User: The target is a bacterial HEPN domain-containing protein.

Target sequence: MKNKDFEDCLKRQKLVKFTTAKKLTQKELKTAKEDLKTARESLRRGQDKWATIQAYYAMFHTARALLYSEGYREKSHYCLIVAMRAVFVEQGMLDVQLVEAFQTAKVLRENADYENEFSRASARELVDKAGKFLASAQEILGNLHEWSE

Starting binder: QRRSNSPAARALREFYRDRYRDRYSDFFDADDDDGDDADEFLDMLNYDLDFFDEMFAGFTDEELEEYLRSQQ

Predicted complex (target, then binder):
């Protein structure tokens, strides 16, 4: 049975087939690695707000690498999350807690009632989750490449 | 007053525009039959910039300027 939210994203064209995106997979991974490195440096400097944002971007580019490897592109953040759940989490390839951390990071940014709700504990957790998300994606992409036959 | 067209906001937006444009540049030099892909890559760039606007909403000009330095 196909994921209903995934099919809705396709019908609304917020998730579209774009085979050329596969050529961007490694560029997305490289960007994710750079953002993670920057996030860790920000944590060491006590710049918790920057570490949070950089960890979020690391997870965003990690998720896009996974999506692009399947020949899709997203047109909304919601549908990027839906694709991570439908294509990877539901197939047992990706830990749902990593996707939940990615989703939570976006919600923290969107909370208008908490203008600077960035704590060291939250930043450290997101940077940790970003590292795990990137490592998991590299493992997934390595296995897919080897399984081309 | 929220985030607007301040010099800091424009500088950071331009930084991200250049970052993503450079990543797509190989595909804008479209070799044989990638003309349709150019429109899709332009749409991807615009999506990335709109996402940037959401991400940095609510930051002060000083914070945006400091963040830009952290990217170097």
């Amino acid at each position: 049975m196909k994921n209903k939210d995934f099919e809705d994203c396709l019908k609304r064209q917020k998730l579209v087939k774009f085979t050329t995106a596969k050529k961007l997979t490694q560029k997305e991974l490289k960007t994710a690695k750079e953002d993670l490195k920057t996030a860790r440096e920000s944590l060491r400097r006590g710049q918790d707000k920057w570490a949070t944002i950089q960890a979020y971007y690391a997870m965003f580019h990690t998720a896009r690498a996974l999506l692009y490897s399947e020949g899709y592109r997203e047109k909304s953040h919601y549908c990027l999350i839906v694709a991570m759940r439908a294509v990877f989490v539901e197939q047992g390839m990706l830990d749902v807690q990593l996707v939940e951390a990615f989703q939570t990071a976006k919600v923290l940014r969107e909370n208008a009632d908490y203008e600077n709700e960035f704590s060291r504990a939250s930043a450290r957790e997101l940077v940790d989750k970003a590292g795990k998300f990137l490592a998991s994606a590299q493992e997934i992409l390595g296995n897919l490449h080897e399984w081309s036959e | 007053q929220r985030r607007s067209n301040s010099p800091a906001a424009r500088a950071l937006r331009e930084f991200y525009r250049d970052r993503y444009r450079d990543r797509y540049s190989d595909f804008f030099d479209a070799d044989d039959d990638d003309g349709d892909d150019a429109d899709e890559f332009l749409d991807m760039l615009n999506y990335d910039l709109d996402f940037f606007d959401e991400m940095f909403a609510g930051f002060t000009d000083e914070e945006l300027e400091e963040y830009l330095r952290s990217q170097q």

Expert: All structures and binding effects here are computed, not measured, and may be mistaken.

User: Binder F27 rests on target T20, K23 and L24, M44 on F18, Y68 and R73, and E66 on W50. How would the affinity of F27Y+M44F+E66Q compare?

Expert: Predicted affinity is lower, so the starting binder remains the parent sequence. Y27 hydrogen-bonds to the target's K23 backbone but leaves T20, F44 trades F18 and R73 for R64, and Q66 stays on W50. Losing F18 may matter, but no single substitution can be blamed.

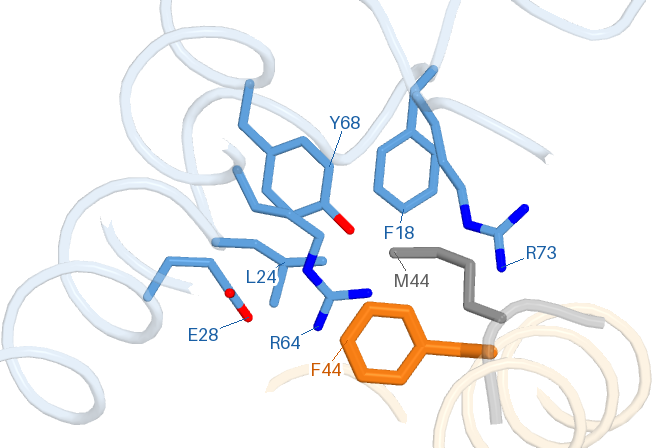
M44F near target F18, R64, Y68 and R73, with the old side chain gray, the new one orange and target residues blue. These views use one predicted model apiece and draw its polar contacts as dashes; the discussion ignores those that don't recur across predictions.

User: In binder helix 2, F51 packs against target Y56, Y57, F60, H77 and K106. Does F51D keep, gain or lose binding?

Expert: It is predicted to gain, and becomes the parent sequence. D51 hydrogen-bonds to target Y57 and H77 and forms a salt bridge with R109. Although aromatic residues line this site, its polar groups apparently reward a carboxylate more than another ring.

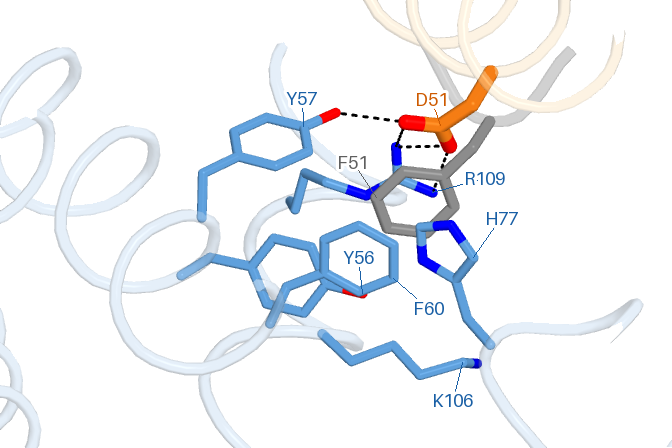
F51D among target Y56, Y57, F60, H77, K106 and R109.

User: Binder M55 touches target I53, Y57 and R109. How does M55V fare?

Expert: About equally in the prediction, so it is not kept. The shorter valine reaches only R109, suggesting that methionine's other contacts add little.

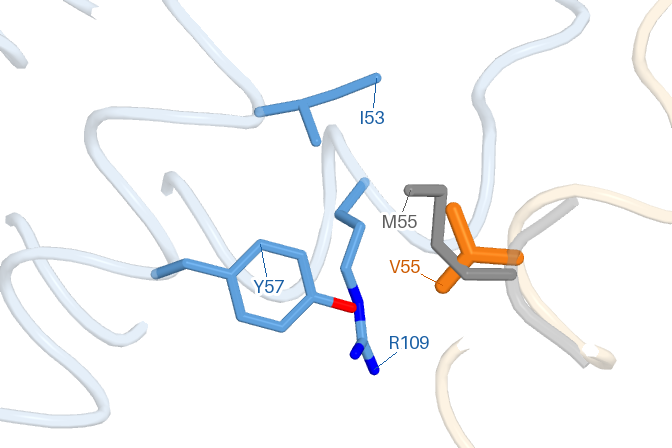
M55V beside target I53, Y57 and R109.

User: Binder F27 lies on target K23 and L24, M55 on I53, Y57 and R109, and E63 pairs with K49 and touches W50. Does F27A+M55V+E63N reduce binding?

Expert: No, predicted binding increases, and this mutant becomes the parent sequence. A27 only grazes L24, V55 touches R109, and N63 keeps W50 without the salt bridge. Binder D51 now packs against target H77, and E66 hydrogen-bonds to Q47. M55V alone was neutral, so the other substitutions probably contribute, but their shares are unknown.

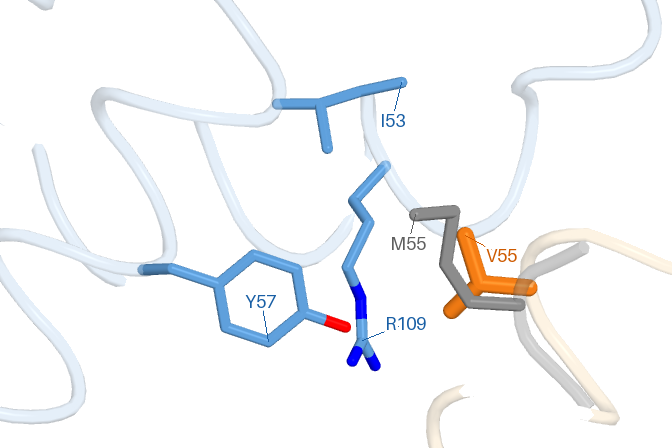
M55V, one of the three substitutions, near target I53, Y57 and R109.

User: Binder A27 grazes target L24, loop residue D29 has no stable contact, and S70 hydrogen-bonds to Q54. Does A27E+D29L+S70V help, hurt or do neither?

Expert: It is predicted to hurt. E27 and L29 find no lasting partner, while V70 packs against target T38, E41 and R45. Valine cannot make serine's hydrogen bond, and binder E66 loses its bonds to Q47 and W50. A loosened helix 3 is one possible cause.

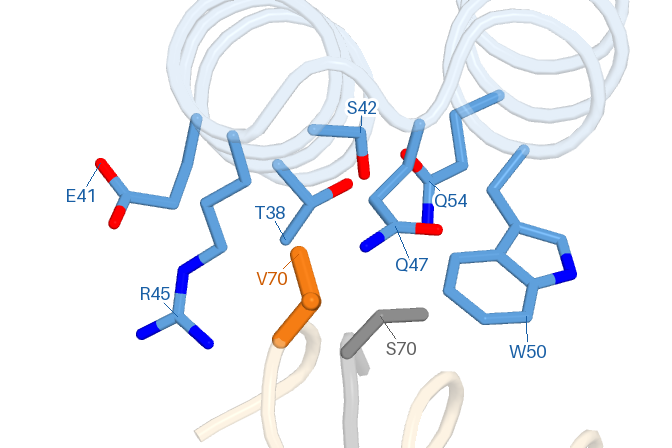
S70V near target T38, E41, R45 and Q54.

User: Binder D51 engages target Y57, H77 and R109. Would D51N hurt how the binder sticks?

Expert: Yes, the predicted loss is large. N51 holds no stable contact, and the binder adopts a different pose. Asparagine is nearly the same size as aspartate but neutral, so the charge pairing with R109 probably anchors this site.

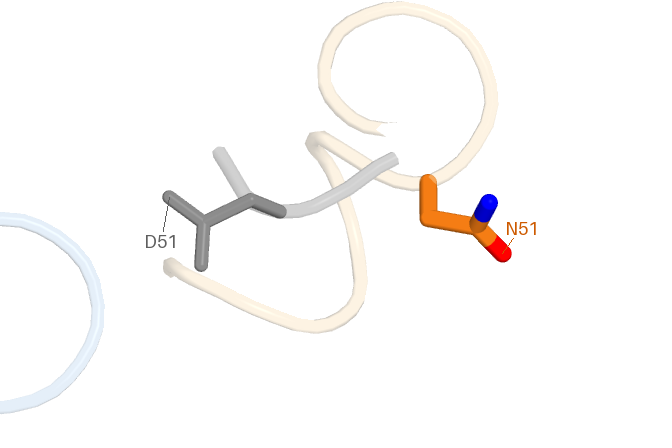
D51N, with the old binder laid onto the new pose and no target residue close enough to draw.

User: Binder D43 forms a salt bridge with target R73. How would affinity compare with D43Y?

Expert: It is computed to be lower. Y43 lies against target R73 and K75, but packing on these basic side chains apparently does not replace the charge pair.

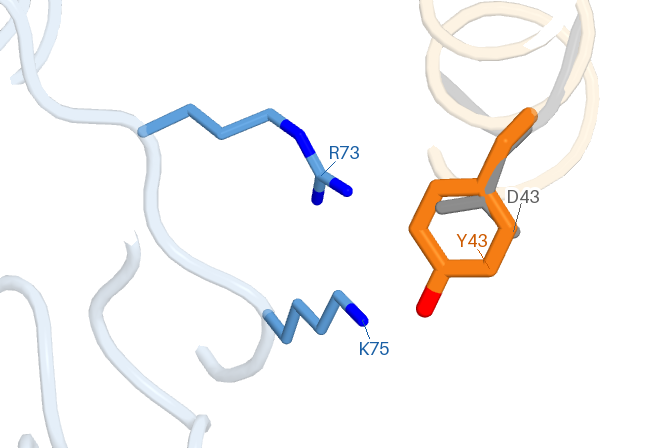
D43Y beside target R73 and K75.

User: Binder Y47 hydrogen-bonds to target E74 and packs along E74, K75, S76 and H77. Is Y47L expected to keep, gain or lose binding?

Expert: It is expected to lose a great deal. L47 touches only K75. Leucine has neither the broad ring nor the hydroxyl, and either absence could explain the drop.

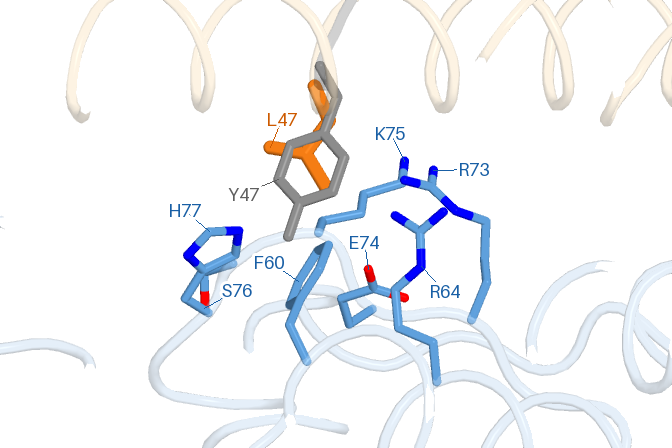
Y47L near target E74, K75, S76 and H77.

User: Binder F41 sits on target F18 and T20. How does F41Y fare?

Expert: About the same in the model, and the parent sequence stands. Y41 makes no persistent contact, which suggests that this packing is dispensable.

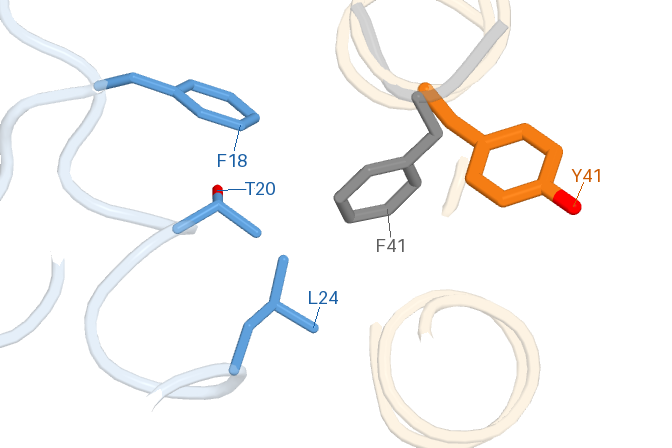
F41Y near target F18, T20 and L24.

User: Binder E40 touches target F18 and forms a salt bridge with R73. Does E40R reduce binding?

Expert: Yes, predicted binding falls sharply. R40 keeps F18 but loses R73, and charge pairs along binder helix 1 rearrange. The reversal probably turns attraction into repulsion beside the target's R73 and K75.

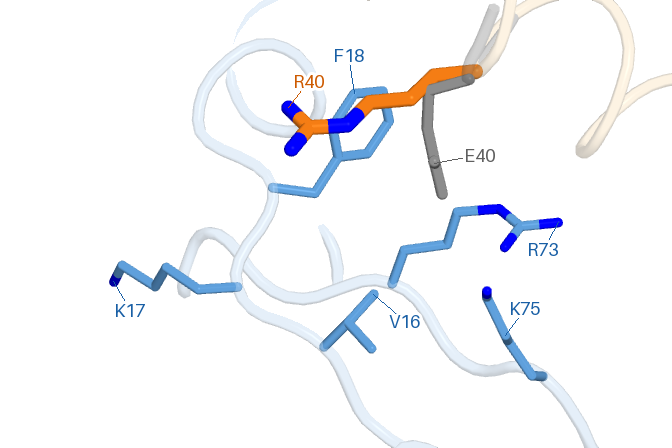
E40R near target K17, F18, R73 and K75.

User: Binder A27 makes only glancing contact with target L24. Is A27E alone helpful, harmful or neutral?

Expert: Neutral in the prediction, so A27 stays. E27 packs against target L24 and K27 without forming a salt bridge. The earlier loss with A27E+D29L+S70V therefore probably involves D29L, S70V or the combination.

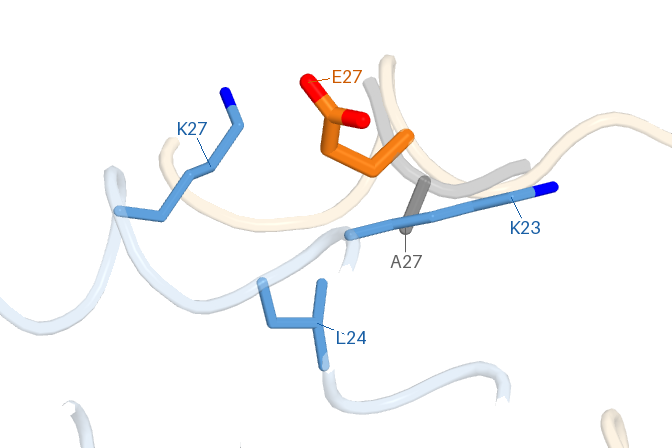
A27E beside target K23, L24 and K27.

User: Binder Y47 covers target E74 through H77 and hydrogen-bonds to E74. Would Y47W hurt?

Expert: Yes, it is predicted to hurt badly. W47 still covers that stretch and adds F60, but the E74 hydrogen bond disappears, and binder D51 no longer packs on H77. Both leucine and tryptophan lose that bond, so tyrosine's hydroxyl and exact fit seem to matter more than bulk.

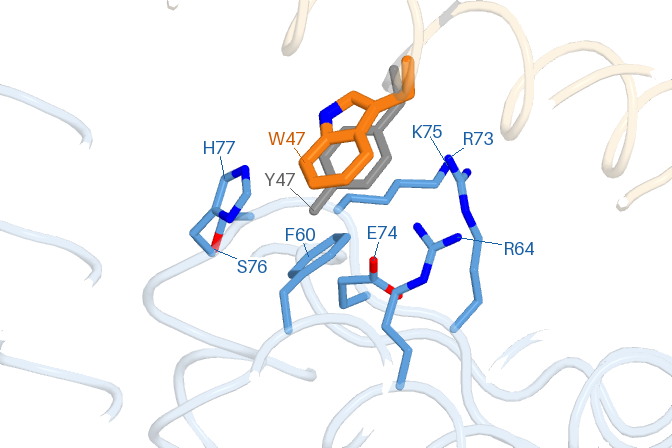
Y47W near target F60, E74, K75, S76 and H77.

User: In binder helix 1, R23 packs on target K27, pairs with E28 and sits near the like-charged R64. How would the affinity of R23D compare?

Expert: Predicted affinity is comparable, and R23 stays. D23 makes a backbone hydrogen bond to target K27 and a salt bridge with K30, but approaches E34. This surface carries both charges, so either sign seems to meet one partner and one repulsion.

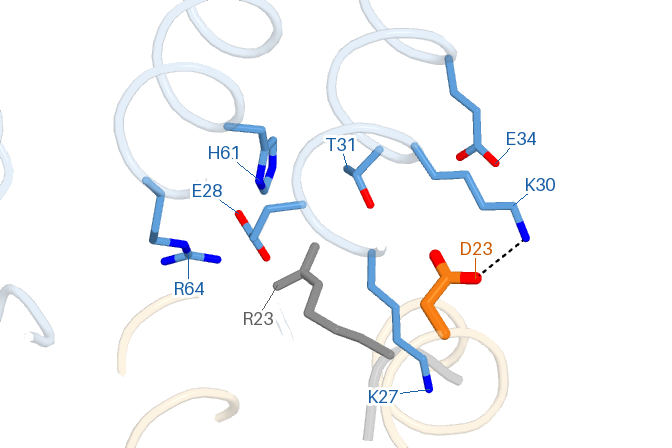
R23D among target K27, E28, K30, E34 and R64.

User: Binder D26 forms a salt bridge with target K27. Does D26E keep, gain or lose binding?

Expert: It likely keeps its predicted binding, and is not adopted. E26 makes the same bridge, presumably because the flexible lysine accommodates either length.

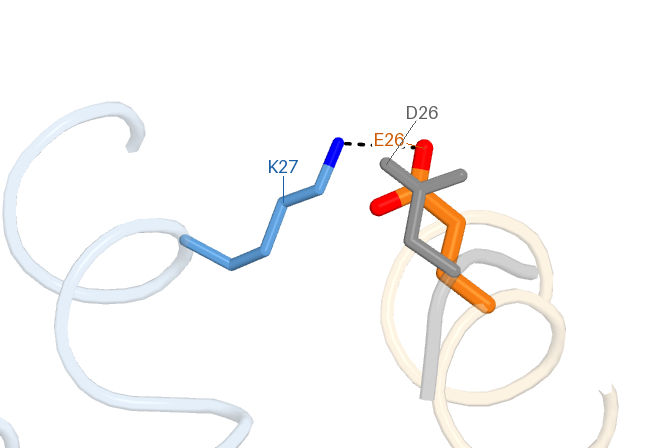
D26E beside target K27.

User: In binder helix 3, Y67 packs against target W50, I53 and Q54. How does Y67F fare?

Expert: It is modelled as roughly equal, so Y67 stays. F67 touches the same residues, suggesting that the ring does the work here and the hydroxyl is optional.

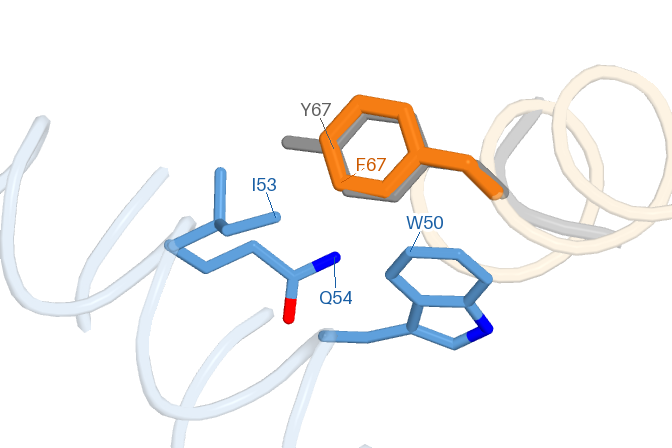
Y67F against target W50, I53 and Q54.

User: Binder S25 brushes target K27, D43 pairs with R73, and E66 hydrogen-bonds to Q47 and W50. Does S25P+D43R+E66Q reduce binding?

Expert: Yes, the prediction is far worse, and no reliable bound arrangement emerges from which to read contacts. Proline could disrupt helix 1, R43 could repel target R73, and Q66 could weaken the hydrogen bonds, but these effects cannot be separated.

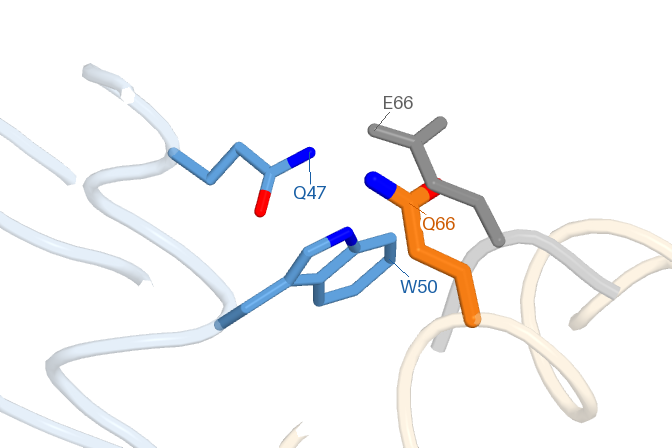
E66Q near target Q47 and W50, with the mutant laid onto the parent sequence's pose.

User: Binder M44 packs against target F18, Y68 and R73. Does M44W help, hurt or do neither?

Expert: It is predicted to help, and becomes the parent sequence. W44 keeps F18 and R73, reaches L24 and hydrogen-bonds to Y68. The indole probably fills this largely hydrophobic patch better while offering an NH donor. Phenylalanine, tried only alongside other substitutions, lacks that donor and missed F18.

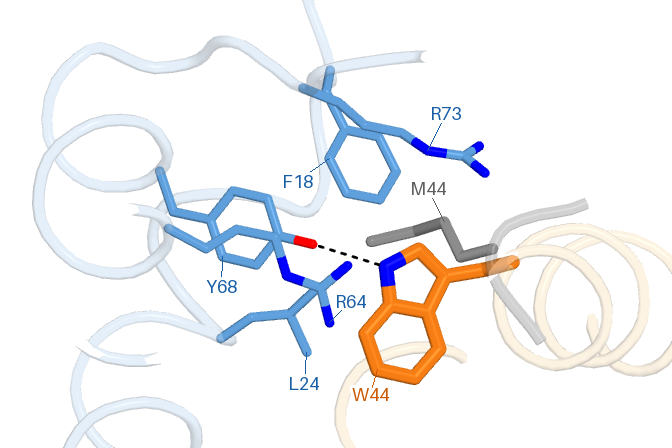
M44W among target F18, L24, R64, Y68 and R73.

User: Binder loop residue A30 has no lasting contact with the target. Would A30P hurt?

Expert: No real effect is predicted, and it is not kept. P30 also stays clear of the target, and the loop apparently tolerates its rigidity.

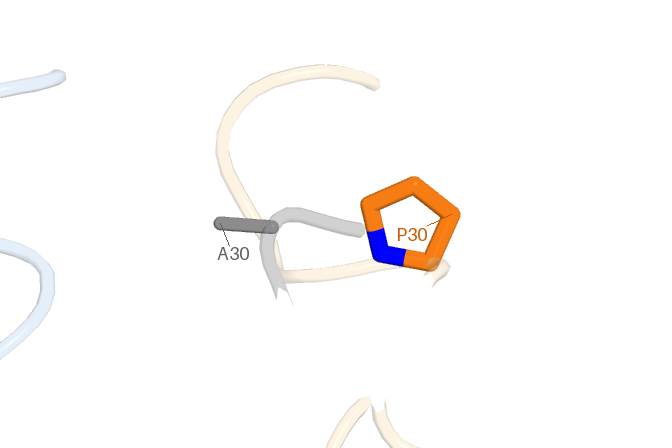
A30P, with the old binder laid onto the new pose and no target residue near enough to draw.

User: Which sequence is best overall, and what does this target want from a binder?

Expert: The best carries F27A+M44W+F51D+M55V+E63N. It is predicted to bind far better than the start, with a confidently modelled interface.

Final binder: QRRSNSPAARALREFYRDRYRDRYSDAFDADDDDGDDADEFLDWLNYDLDDFDEVFAGFTDENLEEYLRSQQ

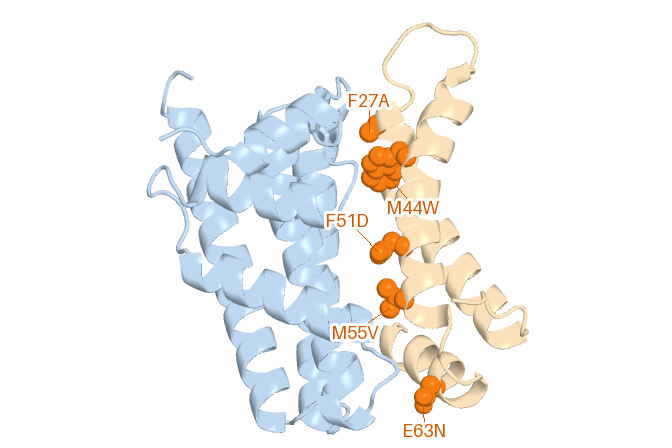
The final complex, with the target pale blue, the binder pale orange and side chains that differ from the start as orange spheres.

The predictions favor three anchors on binder helix 2: aspartate at 51 for target R109 and Y57, tyrosine at 47 for the E74 stretch, and tryptophan at 44 for F18, L24 and Y68. They also favor acids at binder 40 and 43 near target R73, although those salt bridges are not persistent in the final model.

Binder helix 3 covers target W50, I53 and Q54, with either tyrosine or phenylalanine serving at 67. Its E66 and S70 supply hydrogen bonds and seem worth keeping, though neither was changed alone. Binder positions 23, 26, 27, 30, 41 and 55 tolerate the single substitutions tried.

The predictions argue against neutralizing binder D51, replacing Y47 with leucine or tryptophan, and putting positive charge opposite target R73. They favor matched charges and well-placed hydrogen bonds over packing alone.